Biochemist: Which surface of the head-tail adaptor protein does this nanobody cover? Both chains are numbered sequentially, without antibody numbering.

Target: MSDKPLNPGDLNCRVILREVKSGRGPLGEVLPAAPVVMGKAWAKIEPISNRKIRSADQQQIVETCLFTLYPRRDISIDWQIVTTAGVFTVRVVDRVSHADRILITGEADIRHDRTEP

Starting nanobody: EVQLLESGGGEVQPGGSLRLSCAASGFTIGDEIMSWYRQAPGKQREWVSTIYFDGLTDYAESVKGRFTISRDNAKNTLYLQMSSLRAEDTAVYYCAKYTFRGMSHWEILTGLYWGQGTLVTVKP

The predicted pose of the binder on its target:
Amino acid sequence: MSDKPLNPGDLNCRVILREVKSGRGPLGEVLPAAPVVMGKAWAKIEPISNRKIRSADQQQIVETCLFTLYPRRDISIDWQIVTTAGVFTVRVVDRVSHADRILITGEADIRHDRTEP
Amino acid sequence: EVQLLESGGGEVQPGGSLRLSCAASGFTIGDEIMSWYRQAPGKQREWVSTIYFDGLTDYAESVKGRFTISRDNAKNTLYLQMSSLRAEDTAVYYCAKYTFRGMSHWEILTGLYWGQGTLVTVKP
Repeated sequence: MSDKPLNPGDLNCRVILREVKSGRGPLGEVLPAAPVVMGKAWAKIEPISNRKIRSADQQQIVETCLFTLYPRRDISIDWQIVTTAGVFTVRVVDRVSHADRILITGEADIRHDRTEP
Repeated sequence: EVQLLESGGGEVQPGGSLRLSCAASGFTIGDEIMSWYRQAPGKQREWVSTIYFDGLTDYAESVKGRFTISRDNAKNTLYLQMSSLRAEDTAVYYCAKYTFRGMSHWEILTGLYWGQGTLVTVKP
């Protein structure tokens, strides 16, 4: 296990942090969930796993990445991290393992929704 | 100093098309996260689409496949191309710029800067 201090140069990927919120309208109707941008950060992004999910007419890739950021208290499970490679849903937030960083496990579901060619 | 000026709204028949424009000044539009929102009478302002500084786009489910967000960095202008318009799309459409505060390696949203809006009316 490394005790090295976080190297700021390793946080080289720009990411956007957003919360998906649902609400109700004036008549009590359920409004569609909508992303609300909550902030921006630099992160280190490391792939941890890829899992292929097969269906009769599609392949789906579920990618799991580890995100390293400077500590912050606002990010929560089910928030989303927007990257150039896609949008990841926050599954785990580890604020305790290191004093100088926060570790986030995020999962992306890359799907091709289309009518048969 | 920051200004957002929407234009391109009007009346249109169902199935018609419009292109909305949002001319920006006081900042470089390509460096920002930009969105379109809309507000129908008696309803909350709802998110329509976002373009991120790397060119990634995202859309509300109700407009996917019909609306396209884009920008022209040389003209410092954001666009919303709307097609297959429906009565439900009648609303005032707003351009929005996200504002942030923080250190260079992380920033927190402080608010949205809104344009004045442009009215789109789709006849029944």

Structural biologist: Mostly a face built from strands. The binder's CDR2 sits by target R14, I16 and R18, while CDR3 runs along target V37 to W42, pairing backbone with backbone. All structures and binding outcomes here are predictions, with no measurements behind them.

Biochemist: Does the first candidate, Y52D, have better affinity than the start?

Structural biologist: No, poorer predicted affinity. In CDR2, Y52 rests against target I16 and V82 and hydrogen-bonds to R18. The aspartate variant cannot be placed reliably. An acid might suit the arginine, but presumably cannot replace the ring's hydrophobic cover.

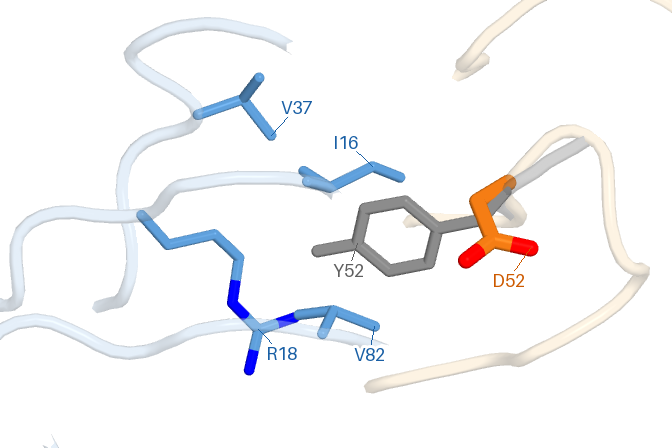
Y52D, with the old side chain gray, the new one orange, and target I16, R18, V37 and V82 blue. These views use one predicted model apiece and draw its polar contacts as dashes; the text goes by what most predictions agree on, which may be fewer bonds.

Biochemist: Claim: F100Q with H105I makes a better binder. Agree or disagree?

Structural biologist: Disagree; it is predicted to bind far worse. In CDR3, F100 covers target V37, G39 and K40, while H105 pairs with the backbone of target W42 and touches Y70. No dependable binding mode emerges, and neither edit can be blamed alone.

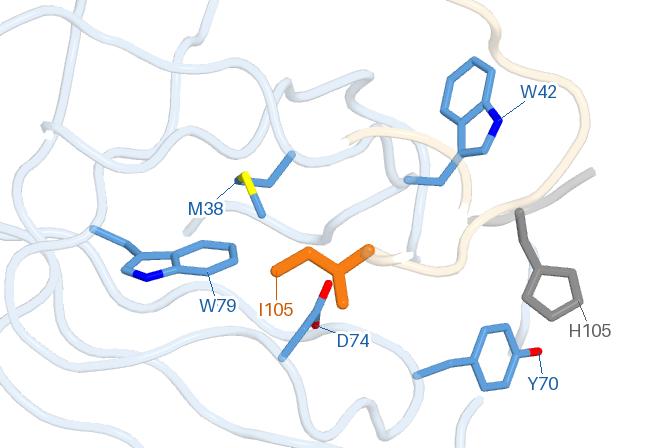
H105I laid onto the earlier pose, near target M38, W42 and Y70.

Biochemist: Does I33V with E107D improve binding, or is it a liability?

Structural biologist: It's a predicted liability. I33 in CDR1 contacts target I16, V37 and K40; E107 in CDR3 forms salt bridges with target R14 and K40. Both edits shorten a side chain while keeping its character, so reach may matter, though the new geometry is uncertain.

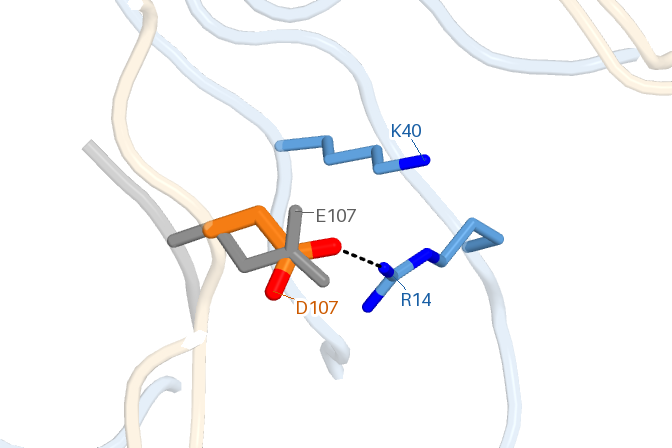
E107D beside target R14 and K40.

Biochemist: Briefly, what is the expected effect of Y98L with F100D?

Structural biologist: Expected to diminish binding greatly. Both original CDR3 rings lie against target V37, and the variant has no trustworthy placement. Removing them while bringing a charge to that nonpolar spot is a plausible cause.

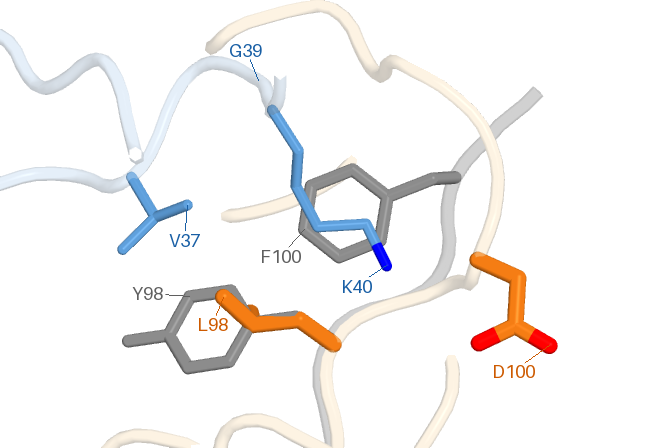
Y98L and F100D laid onto the earlier pose, with target V37, G39 and K40.

Biochemist: What's the likely effect of Y52I with F53Y?

Structural biologist: Likely a large loss in predicted binding, with the docking unresolved. Isoleucine cannot supply Y52's hydrogen bond to target R18, and F53, which leans on target R14 and I16, acquires a hydroxyl that may fit poorly. Either could be responsible.

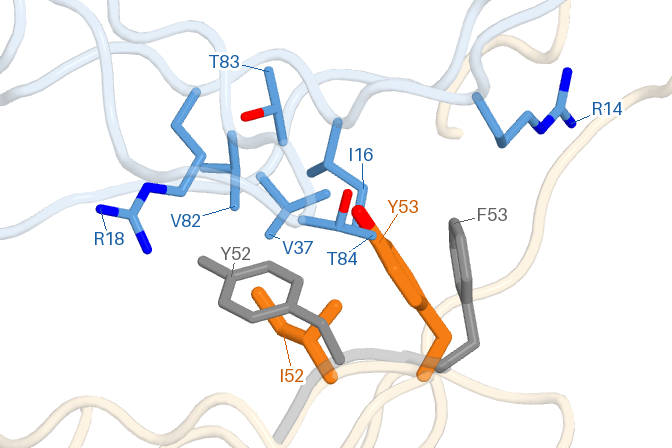
Y52I and F53Y among target R14, I16, R18 and V82.

Biochemist: Does H105G with W106Y make a better or a worse binder?

Structural biologist: A better binder, as modelled, and both edits carry forward. G105 only grazes target A41, W42 and Y70, giving up histidine's backbone bond to W42. Y106 keeps tryptophan's contact with target A41 and adds R72. The smaller ring may fit better, or glycine may let CDR3 settle; this candidate doesn't separate them.

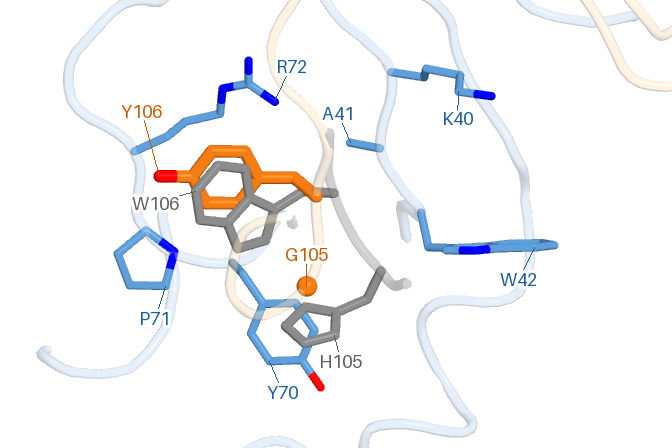
H105G and W106Y near target A41, W42, Y70 and R72.

Biochemist: Does D54G give better affinity than the best design so far?

Structural biologist: Yes, better predicted affinity, so it is kept. D54 in CDR2 sits against target T84, whereas glycine makes no lasting contact. Losing a contact doesn't explain a gain; perhaps the acid was costly to shield from water, or the loop turns more easily with glycine.

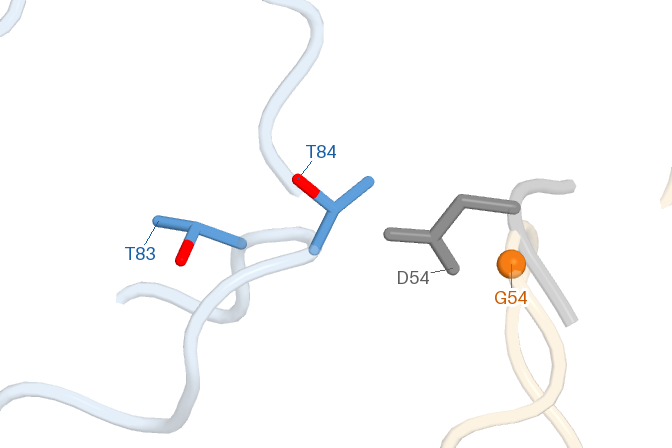
D54G beside target T83 and T84.

Biochemist: Claim: D58E with F100E beats that design. Agree or disagree?

Structural biologist: Disagree; computed binding is far worse. E58 in CDR2 preserves the salt bridge to target R18, but E100 loses target V37 and only brushes G39 and K40. The binder shifts: its framework Q44 meets target L31, Y106 leaves target A41 and R72, and E107 loses target R14. I suspect the missing ring, though the edits aren't isolated.

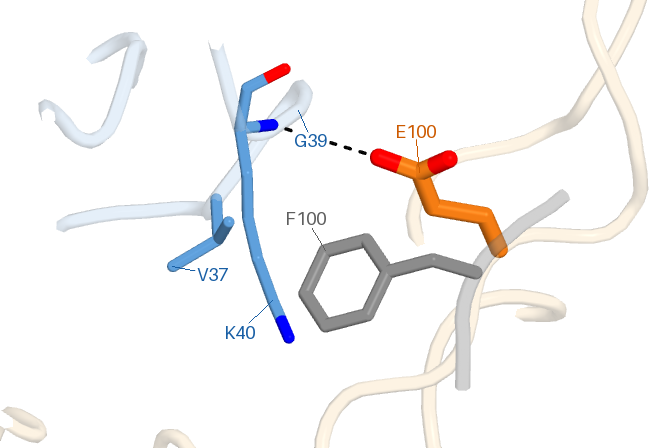
F100E beside target V37, G39 and K40.

Biochemist: Is F53R with Y106W an improvement or a liability?

Structural biologist: A severe predicted liability, with no reliable docking. F53 by now covers target R14, V15, I16 and T84, so arginine would bring like charge toward R14. Restoring tryptophan may also forfeit Y106's contact with target R72.

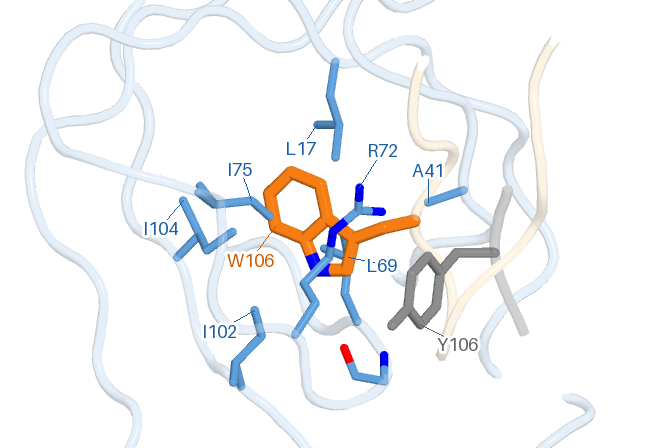
Y106W laid onto the earlier pose, near target A41, Y70 and R72.

Biochemist: In short, what should we expect from Y98N?

Structural biologist: It is expected to diminish binding sharply. Tyrosine lies against target V37, which the shorter, polar asparagine scarcely reaches. As a lone edit, this is good evidence that covering the valine matters.

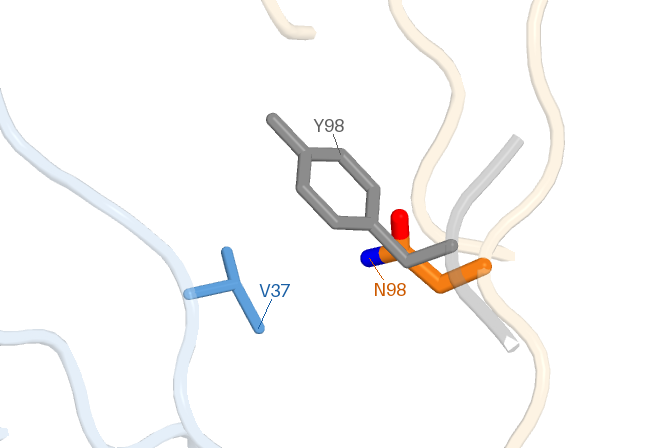
Y98N beside target V37.

Biochemist: What's the likely effect of Y52W with G105F?

Structural biologist: Likely a large loss, by prediction, and the new contacts are unclear. Tryptophan may not reproduce Y52's fit against target I16, V82 and R18, while phenylalanine may crowd the place where G105 skims target W42 and Y70.

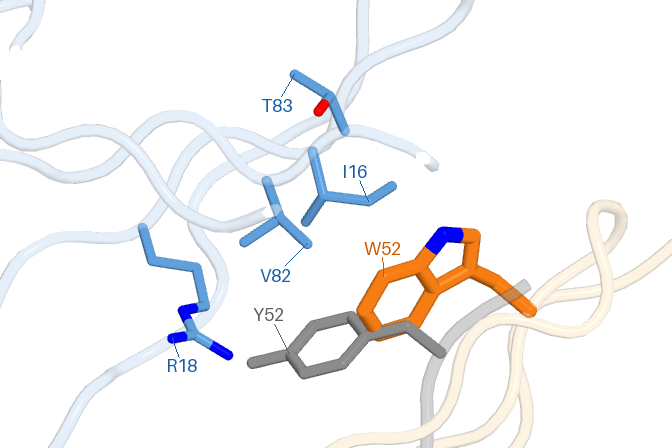
Y52W among target I16, R18, V82 and T83.

Biochemist: Does G30D make this a better or a worse binder?

Structural biologist: Neither; predicted binding stays comparable, and this candidate isn't adopted. Neither residue at this CDR1 position holds a steady target contact. Target R14 trades its salt bridge with binder E107 for one with binder D31, possibly an even exchange.

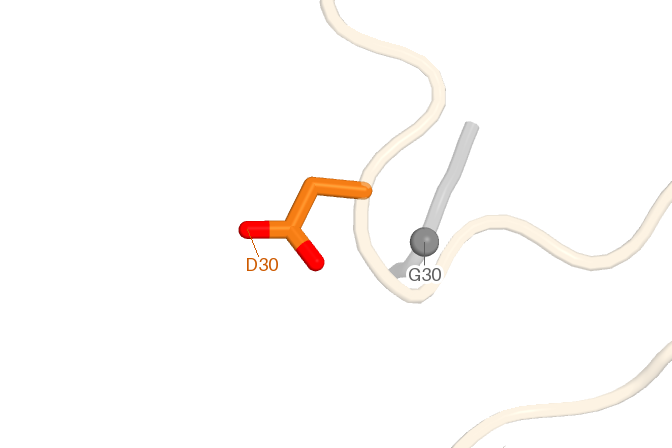
G30D, with no target residue close enough to draw.

Biochemist: Does Y98A with E107G give better affinity than the best design so far?

Structural biologist: No, much poorer predicted affinity. The edits remove the ring on target V37 and the acid that pairs with target R14 and K40. No convincing complex emerges, and both losses may contribute.

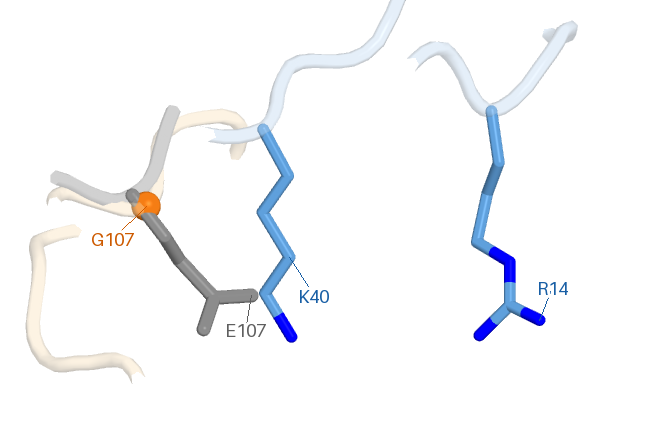
E107G beside target R14 and K40.

Biochemist: Claim: G30D with L109A binds better. Agree or disagree?

Structural biologist: Agree, it is predicted to bind better, and both edits carry forward. In CDR3, A109 keeps leucine's contact and backbone hydrogen bond with target M38 and also meets V37. Binder Y98 gains a hydrogen bond to that valine's backbone, although E107 loses target R14. Since G30D alone is neutral, L109A probably drives the gain, perhaps by letting the loop sit closer.

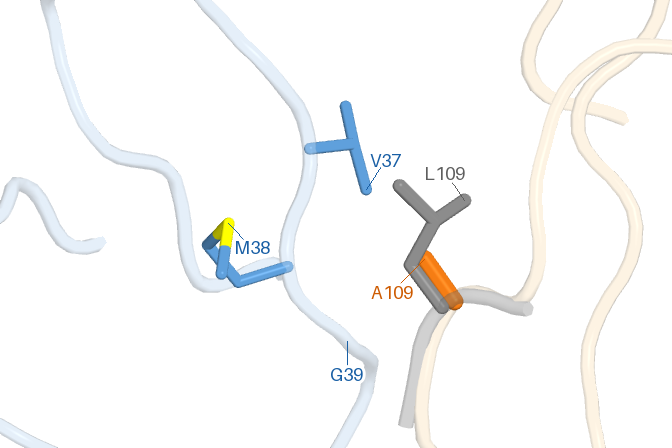
L109A beside target V37, M38 and G39.

Biochemist: Does F100I with E107W improve binding, or is it a liability?

Structural biologist: It's a major predicted liability, and the binder's position becomes uncertain. Isoleucine lacks the flat face F100 lays over target V37, G39 and K40, while bulky tryptophan cannot replace E107's salt bridge to that lysine.

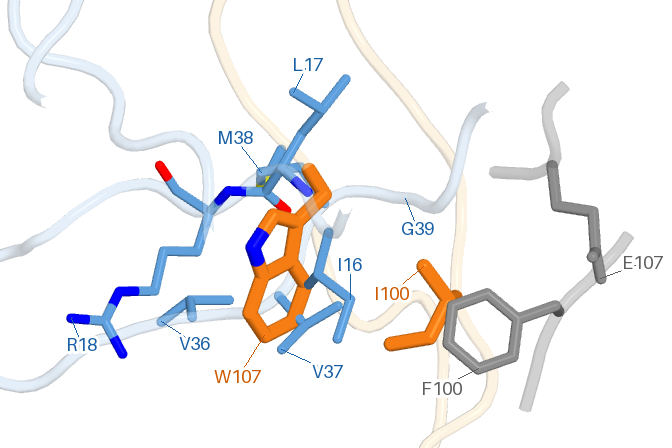
F100I and E107W laid onto the earlier pose, near target I16, V37, M38 and G39.

Biochemist: Briefly, what is the expected effect of A109Y?

Structural biologist: Expected to diminish binding. Tyrosine retains alanine's contacts with target V37 and M38, including the backbone bond. However, Y98 loses its hydrogen bond to target V37, even as E107 regains target R14. That resembles the leucine arrangement, suggesting that bulk here hinders the closer fit.

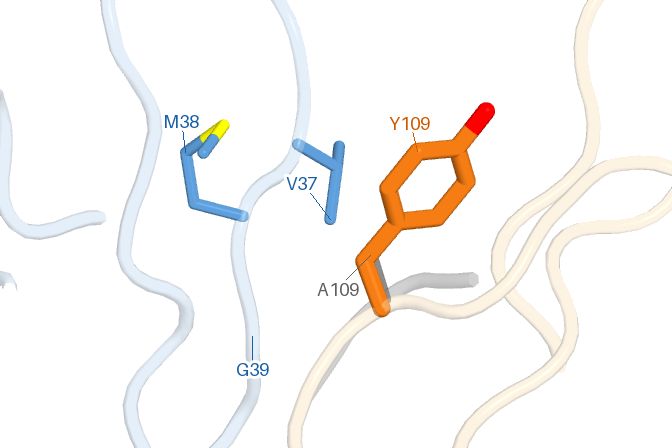
A109Y beside target V37, M38 and G39.

Biochemist: Does D31L with E107D make a better or a worse binder?

Structural biologist: A far worse one, as computed, without a credible placement. D31 in CDR1 only grazes target R14, whereas E107 holds target K40 through both backbone and charge. Aspartate may fall short, but losing D31's charge could also count.

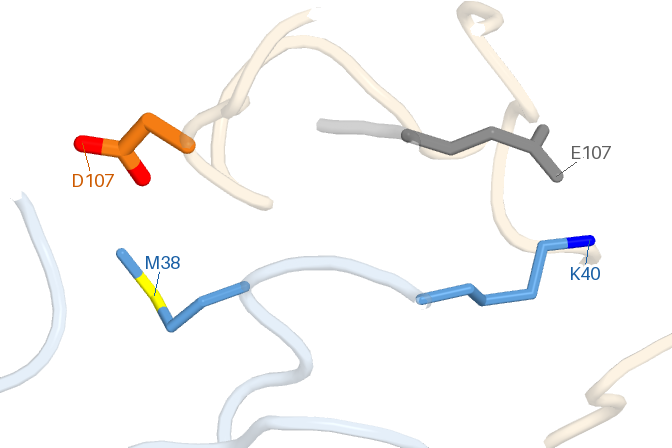
E107D laid onto the earlier pose, beside target M38 and K40.

Biochemist: Which candidate is best overall?

Structural biologist: The one combining G30D, D54G, H105G, W106Y and L109A. It is predicted to bind far better than the start, with moderate confidence in its interface.

Its sequence: EVQLLESGGGEVQPGGSLRLSCAASGFTIDDEIMSWYRQAPGKQREWVSTIYFGGLTDYAESVKGRFTISRDNAKNTLYLQMSSLRAEDTAVYYCAKYTFRGMSGYEIATGLYWGQGTLVTVKP

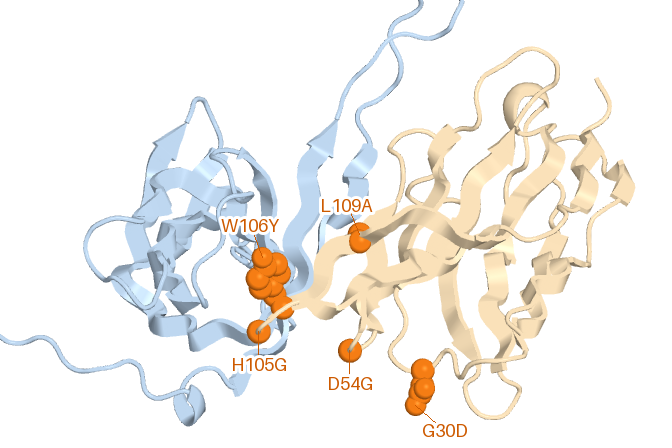
The whole final complex, target pale blue and binder pale orange, with side chains that differ from the start as orange spheres.

Biochemist: What does this target want from a binder?

Structural biologist: The predictions favor aromatic cover over its exposed strands: binder Y98 and F100 around target V37, and Y52 and F53 around target I16. Single edits support Y52 and Y98; the case for F53 and F100 rests on paired edits. Binder I33 adds nonpolar contact, and framework W47 lies against target A34 and P35.

They also favor CDR3 backbone pairing with target M38 and K40, with acids facing basic residues: binder D58 at target R18, and E107 at target K40. Every candidate replacing that glutamate fares worse, though always alongside another edit, and its bridge to target R14 appears dispensable.

Elsewhere in the binder, they favor small residues, G54 and A109, and the pair G105 and Y106. For predicted binding, avoid bulk at 109, shortening or removing the acid at 107, and trading the central rings for small or charged side chains.